# Nanobody variants against tropinone reductase I

The target was tropinone reductase I from Pentapetalae, with residues numbered sequentially along each chain shown.

Target sequence: MAEAKINLGDRWSLKGLTALVTGGSRGIGHAIVEELARSGAVVHTCSRSQRDLHERLLEWESKGLKVTGSVCDLISRDEREKLMETVSSAFDGKLNILVSLAPY

Starting nanobody: QVQLVETGGGLVQAGGSLRLSCAASGNISSIKTMGWFRQAPGKQRELVAAILPDGSTNYADSVKGRFTISRDNTKGSVYLQMNSLKPEDTAVYYCAAIVLLSRGIYRGYWGRGTQVTVSS

A model of the two together, with the target as the first chain:
């Protein structure tokens, strides 16, 4: 599992990079999504809960953060595989950062 | 790729009513969940009401029984009927939508907001 914690005061920018954060609707995942997006990354995240995902996506958009999301139950292998196909297609095969926080 | 425009805000006396409308343009067939949020001076933006694609609704406790959300999927419109208005309902009201960009990928969109002022 990789964790990237960057603030703009440290002179590192993620502009042009793509990221997937699994389990980004709550807790530490939510904070990581925000930090990566504030640093300029294009972030995709997922949640088992459509309601939680939709609420987070609206919140991030209201903050000017560039985030998209998918509904995905990470316990399901089929759903994890579909998530990776979706992300690969959306990012044109260029996933730079992967943060996997949800237990299986 | 979706734009949201709110109308229907204004000044109203306490106890009165207003109906907010939100017109969507662009890829309206891709719009899924729609809703209304509000932000009063000095406060954080809060959910007022949401309506999901299956028609189910969710309301903030402070507006239950007074506000009603509805939508017209063919027009991409969402409405908020606000009855029994109170001074604490004074806020900028924002239309919001969750849009399906491509298979399984969602993103949120906001309108510019419309002012609602409830005088005592």
């Amino acid at each position: 599992m990789a964790e990237a914690k960057i603030n703009l005061g440290d002179r590192w920018s993620l502009k042009g990079l793509t990221a997937l954060v699994t389990g980004g609707s709550r807790g530490i995942g939510h904070a990581i999504v925000e930090e990566l997006a504030r640093s300029g990354a294009v972030v995709h995240t997922c949640s088992r809960s459509q309601r939680d995902l939709h609420e987070r996506l609206l919140e991030w958009e209201s903050k000017g953060l560039k985030v998209t999301g998918s509904v995905c139950d990470l316990i399901s292998r089929d759903e994890r595989e579909k998530l990776m196909e979706t992300v690969s297609s959306a990012f044109d095969g260029k996933l730079n950062i992967l943060v996997s926080l949800a237990p299986y | 790729q979706v734009q949201l425009v709110e109308t229907g805000g204004g000044l109203v006396q306490a106890g009165g009513s207003l109906r907010l409308s939100c017109a969507a343009s662009g890829n309206i067939s891709s719009i899924k969940t729609m809703g209304w949020f509000r932000q009063a001076p000095g406060k954080q933006r809060e959910l007022v009401a949401a309506i999901l694609p299956d028609g189910s609704t969710n309301y903030a406790d402070s507006v239950k029984g007074r506000f009603t959300i509805s939508r017209d999927n063919t027009k991409g419109s969402v409405y908020l009927q606000m009855n029994s208005l109170k001074p604490e309902d004074t806020a900028v009201y924002y239309c919001a939508a969750i849009v399906l960009l491509s298979r399984g990928i969602y993103r949120g969109y906001w309108g510019r907001g419309t002012q609602v002022t409830v005088s005592s």

All structures and outcomes described here were computed, and none rests on a binding measurement.

## G104D

With G104D in CDR3, predicted binding was far stronger than for the starting nanobody, which could not be placed reliably on the target. The binder's D104 formed a salt bridge with target K82, and its backbone hydrogen-bonded to S70 in a target strand. Aspartate adds a charge and is less flexible than glycine, and either property may have helped settle the loop. This variant became the running best.

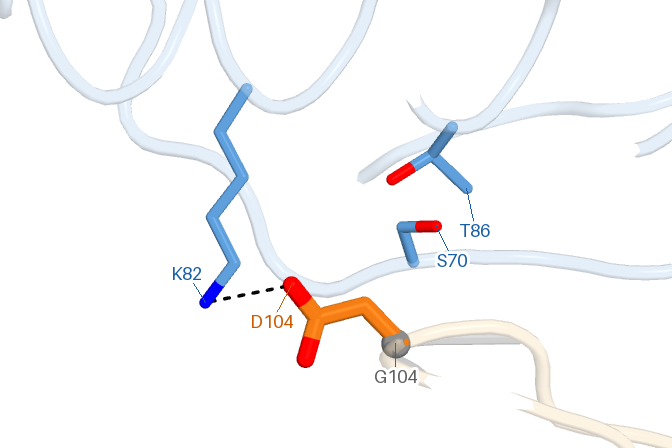
G104D is shown with target S70, K82 and T86, with the old side chain in gray, the new one in orange and target residues in blue. Throughout, dashed lines are the polar contacts of just the one model drawn; the text counts only contacts that most of the models share.

## T33A

The CDR1 replacement T33A scored far below the running best. The binder's threonine had only grazed H54 on a target helix, yet with alanine there the complex had no dependable arrangement. So light a contact hardly explains the loss, although the hydroxyl and branched shape of threonine may also have supported the neighboring loops.

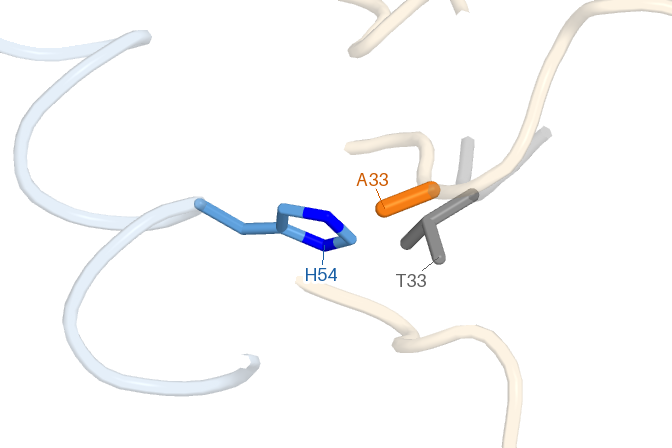
T33A is shown beside target H54.

## I98L

I98L, in CDR3, was predicted to destabilize the complex greatly. The binder's isoleucine had rested against H54, L57 and L58 on the target helix, whereas the leucine variant found no convincing placement. The two side chains are equally large and similarly hydrophobic, so shape probably mattered: isoleucine branches at the beta carbon, leucine one carbon farther out.

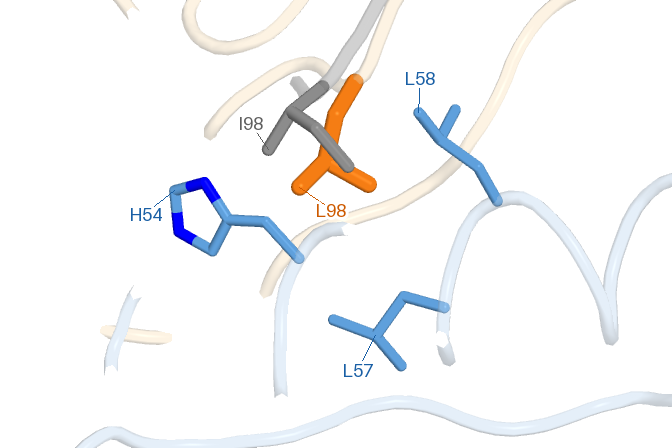
I98L is shown with target H54, L57 and L58.

## R107N

The modelled interface deteriorated with R107N in CDR3. The binder's arginine had paired with target E61 while lying against target T68. Asparagine, shorter and neutral, kept the T68 contact but lost the salt bridge, the likely cost. New contacts from binder T33 and Y106 to target H54, and from binder R45 to target S62, did not compensate.

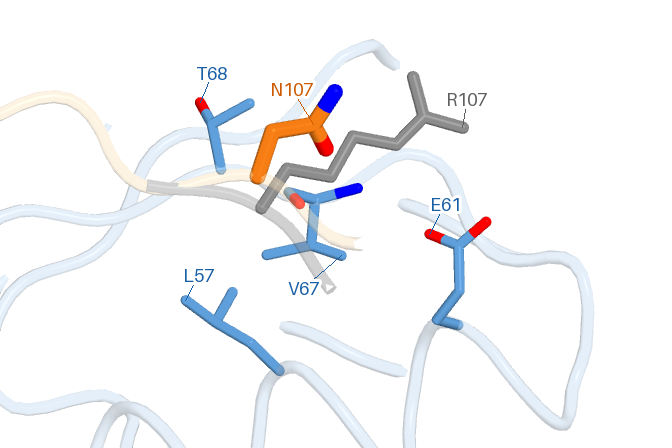
R107N is shown with target L57, E61, V67 and T68.

## N58K/A97W/G108R

Combining N58K in CDR2 with A97W and G108R in CDR3 made predicted binding far weaker. Binder N58 had skimmed target R51, A97 had brushed target L58, and G108 had sat at the edge of target L57, L58 and E61. The variant could not be positioned with confidence. Bulky side chains at the two small CDR3 positions may have crowded the helix, but no single replacement could be blamed.

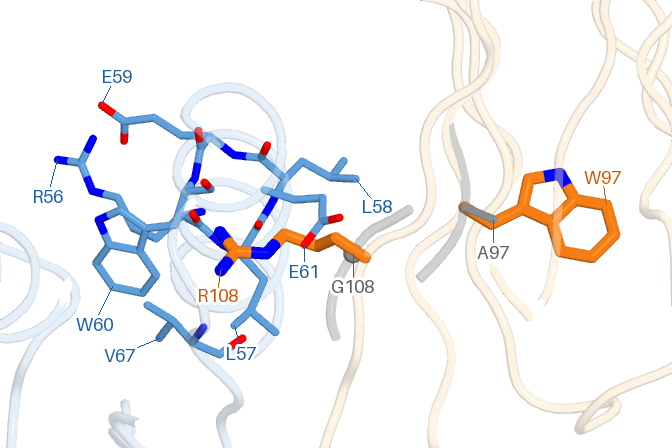
G108R and A97W are laid onto the earlier design's pose, near target L57, L58 and E61.

## I98M/I105Q/R107Y

The CDR3 variant I98M/I105Q/R107Y also scored far below the running best, and its placement was uncertain. Methionine removed the branched side chain that had met the target helix. Glutamine put a polar group where binder I105 had covered target H44, T68, T86 and A90, and tyrosine could not reproduce the salt bridge from binder R107 to target E61. Any of these could have contributed.

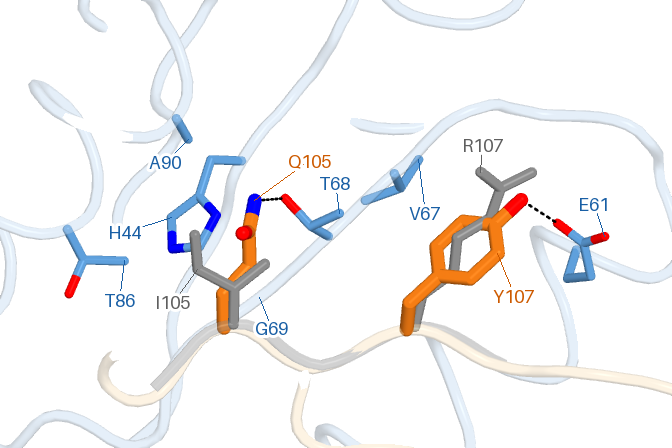
I105Q and R107Y are shown with target H44, E61, T68, T86 and A90.

## A97L/I105R/Y106D

With A97L/I105R/Y106D in CDR3, the modelled interface deteriorated severely, leaving no trustworthy pose. The variant enlarged binder A97 beside target L58 and put a charge on the nonpolar side chain at 105. It also changed binder Y106, whose backbone had hydrogen-bonded to that of target G69. Aspartate can make that bond in principle, but the loop may no longer have held the necessary shape.

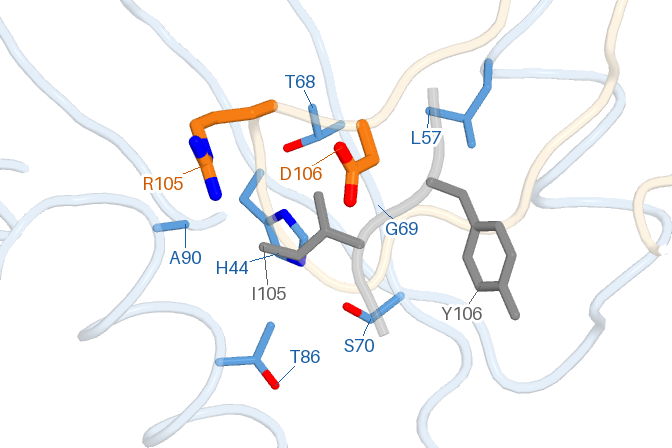
I105R and Y106D are laid onto the earlier design's pose, near target H44, T68, G69 and T86.

## Y109K

Y109K, at the end of CDR3, was predicted to stabilize the complex greatly and was carried forward alongside G104D. The contacts did not explain the gain, since tyrosine and lysine both made only glancing contact with target L58 and E61. Lysine near a glutamate is electrostatically reasonable, but no salt bridge appeared, and removing the tyrosine may have mattered as much as adding a charge.

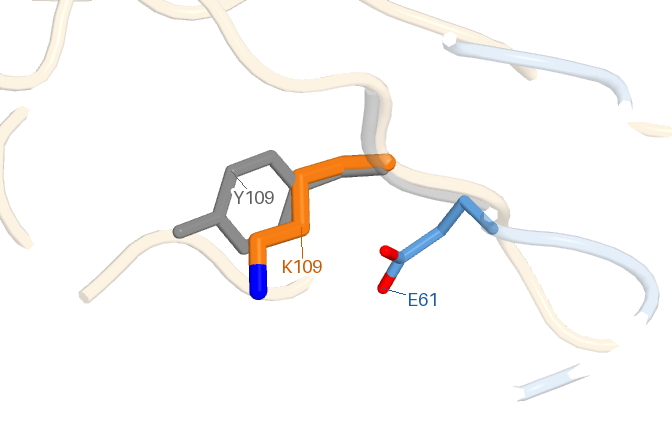
Y109K is shown near target E61.

## I98V

Predicted binding was weaker with I98V. In the new running best, binder I98 lay against target H54 and L58, and valine kept both contacts. Binder T33 also gained packing and a hydrogen bond with target H54. The contacts therefore gave no clear reason for the decline, though in these surroundings the smaller side chain may have filled the space less completely.

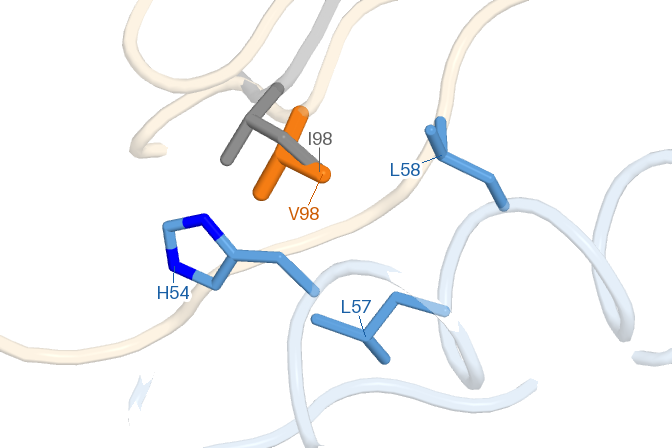
I98V is shown with target H54, L57 and L58.

## I98T

I98T likewise scored below the running best. Threonine preserved the contacts with target H54 and L58 and added a hydrogen bond to H54, while binder T33 and Y106 also engaged that histidine. The extra bonding brought no net benefit, perhaps because a small polar side chain was a poorer partner for the target's leucine and its hydroxyl was costly to remove from water.

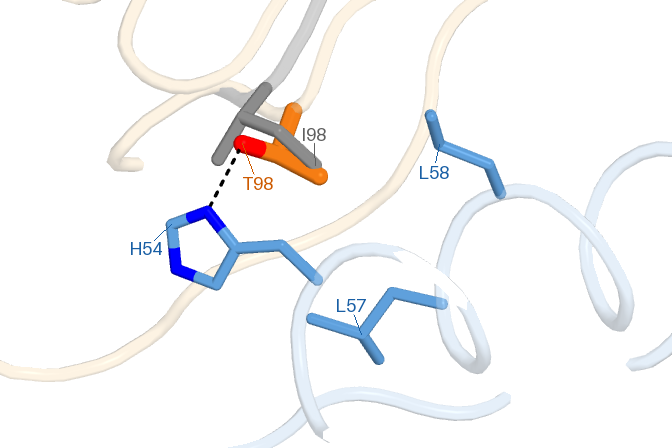
I98T is shown with target H54, L57 and L58.

## L52Y/I98V/Y106R

The modelled interface improved with L52Y in CDR2 and I98V/Y106R in CDR3, and all three entered the running best. Binder L52 had lacked a steady partner, whereas Y52 lay against target R51, an aromatic ring being well suited to arginine. Binder R106 kept the backbone bond to target G69, while its long side chain leaned on target H54 and hydrogen-bonded to it and to Q50.

Binder V98 still met target H54 and L58, and binder T33 again bonded to H54. The new polar network was a plausible source of the gain, but this variant could not separate the contributions.

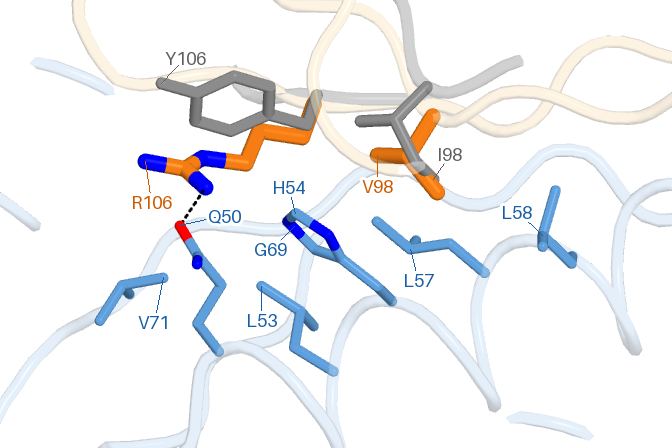
Y106R and I98V are shown with target Q50, H54, L58 and G69.

## V98I

Restoring isoleucine with V98I was predicted to destabilize the complex, even though the longer side chain reached target L57 as well as H54 and L58. The preference at binder position 98 had thus reversed: isoleucine was favored alongside L52 and Y106, valine alongside Y52 and R106. With R106 now also against target H54, there may have been less room.

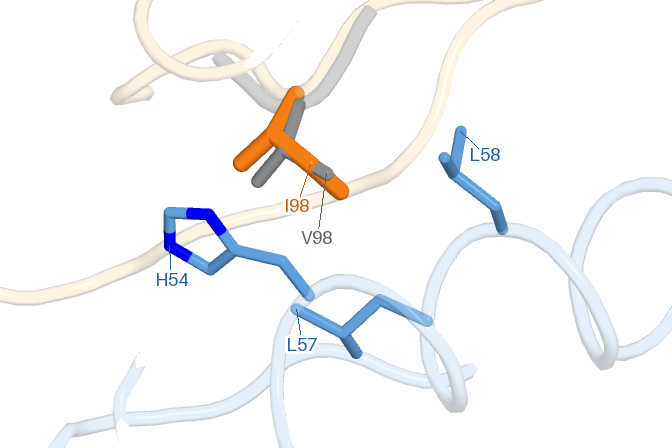
V98I is shown with target H54, L57 and L58.

## Y52P/D104Y/R106I

Predicted binding became far weaker with Y52P/D104Y/R106I. Binder P52 lost the contact with target R51. Binder D104, which by now hydrogen-bonded to target T86, gave way to a tyrosine that merely rested on T86 and K82. Binder I106 touched target L53, L57 and G69 but could not bond to Q50 or H54. The backbone bonds to target G69 and S70 survived, which suggested that the side-chain losses together outweighed the new nonpolar contacts.

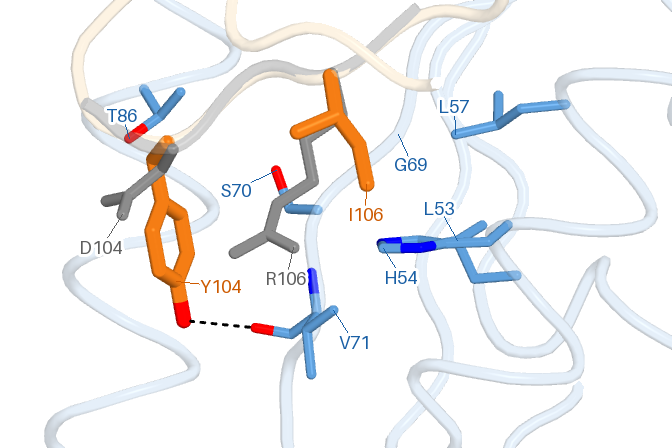
R106I and D104Y are shown with target L53, H54, L57, G69, S70 and T86.

## K109H

K109H scored about level with the running best, and lysine was retained. Histidine made the same marginal contacts with target L58 and E61. Because histidine is mostly uncharged at neutral pH, a full positive charge seemed unnecessary here, and the earlier gain may have owed more to the departure of tyrosine.

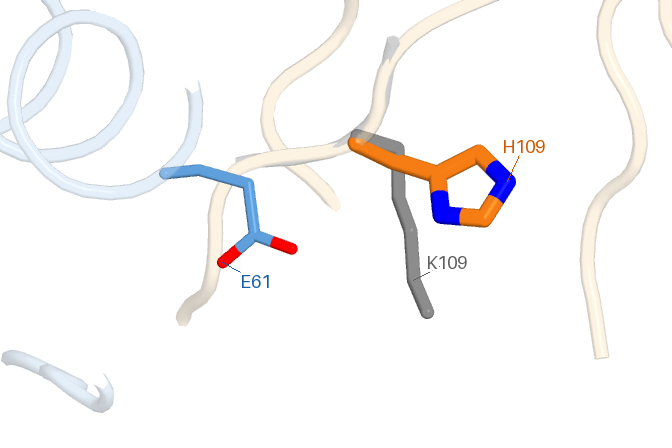
K109H is shown near target E61.

## P53R/S56R/D104F

The modelled interface deteriorated when P53R and S56R in CDR2 were joined with D104F. Binder P53 had grazed target Q50 and binder S56 had hydrogen-bonded to target R51, but neither arginine found a lasting partner, possibly because R51 repelled them. Binder F104 kept the backbone bond to target S70 and lay against K82, while losing the hold on T86. The cost could not be divided among the three replacements.

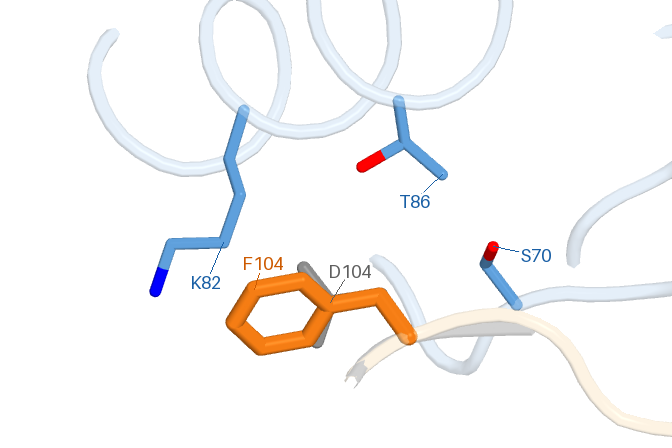
D104F is shown with target S70, K82 and T86.

## Y52K/S56Q/R107N

Y52K/S56Q/R107N was predicted to destabilize the complex severely, and no reliable binding geometry emerged. The variant altered both CDR2 partners of target R51, replacing the ring with a like-charged lysine and the short hydrogen-bonding serine with a longer glutamine. It also removed the charge that paired with target E61. R107N had been unfavorable alone in an earlier background, and the CDR2 replacements may have compounded that loss.

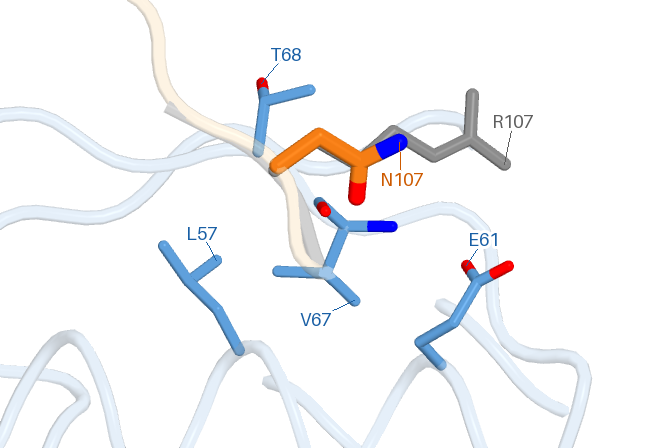
R107N is shown with target L57, E61, V67 and T68.

## G108S

G108S in CDR3 gave weaker predicted binding. Glycine had only skirted the target helix, whereas serine pressed against target L58 and E61, and binder F37 and Y52 gained contacts with target S62 and E55, respectively. However, binder R107 lost its salt bridge to E61, binder A96 left L58, and binder W110 lost its hydrogen bond to the L58 backbone. Even a small side chain appeared to shift the nanobody's seating on the helix.

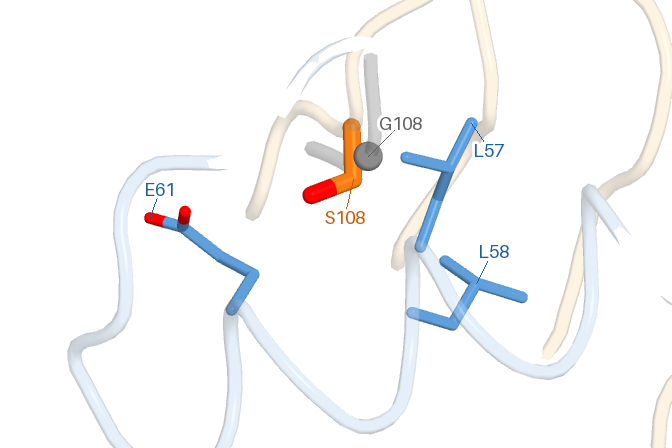
G108S is shown with target L57, L58 and E61.

## V98L

V98L scored far below the running best. Leucine added target L57 to the contacts with H54 and L58, but binder R106 lost its hydrogen bond to target Q50. Leucine had now fared badly in both backgrounds, consistent with a site that suited a beta-branched side chain.

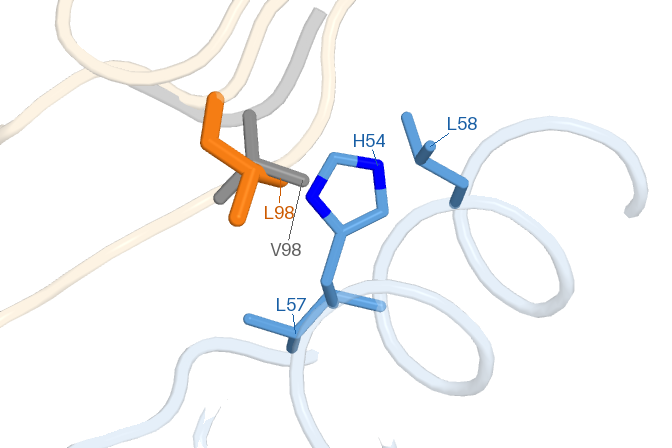
V98L is shown with target H54, L57 and L58.

## The final design

The best design overall carried L52Y/I98V/G104D/Y106R/Y109K. Its predicted binding was far stronger than that of the starting nanobody, and its interface was modelled with confidence.

Final nanobody: QVQLVETGGGLVQAGGSLRLSCAASGNISSIKTMGWFRQAPGKQRELVAAIYPDGSTNYADSVKGRFTISRDNTKGSVYLQMNSLKPEDTAVYYCAAVVLLSRDIRRGKWGRGTQVTVSS

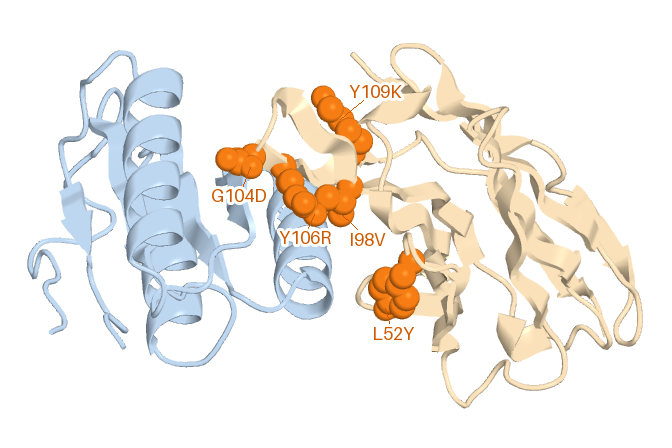
The whole final complex is shown with the target in pale blue, the binder in pale orange and the side chains that differ from the start as orange spheres.

## What the target wants from a binder

The predictions favored a CDR3 spanning the target's H54 helix and the adjacent strand, with the backbone of binder residues 104 and 106 bonded to target S70 and G69. The best arrangement had aspartate at 104 near target K82 and T86, isoleucine at 105 against H44, T68 and T86, arginine at 106 reaching Q50 and H54, and arginine at 107 paired with E61. Binder Y52 and S56 met target R51, although the evidence for 52, 56, 105 and 106 came only from combined replacements.

Against the helix, the models preferred threonine at binder position 33 and a beta-branched hydrophobic residue at 98, valine or isoleucine depending on its neighbors. Glycine at 108 appeared to let binder A96 and framework W110 settle on target L58, alongside framework F37. Position 109 did better with lysine or histidine than with tyrosine.

The predictions argued against leucine or threonine at binder position 98, alanine at 33, serine at 108 and loss of the charge at 107. More tentatively, they disfavored bulk at 97, aromatics at 104, polar residues at 105 and positive charges facing target R51. Added contacts often accompanied weaker predicted binding, so fit and the preservation of existing bonds were the better guide.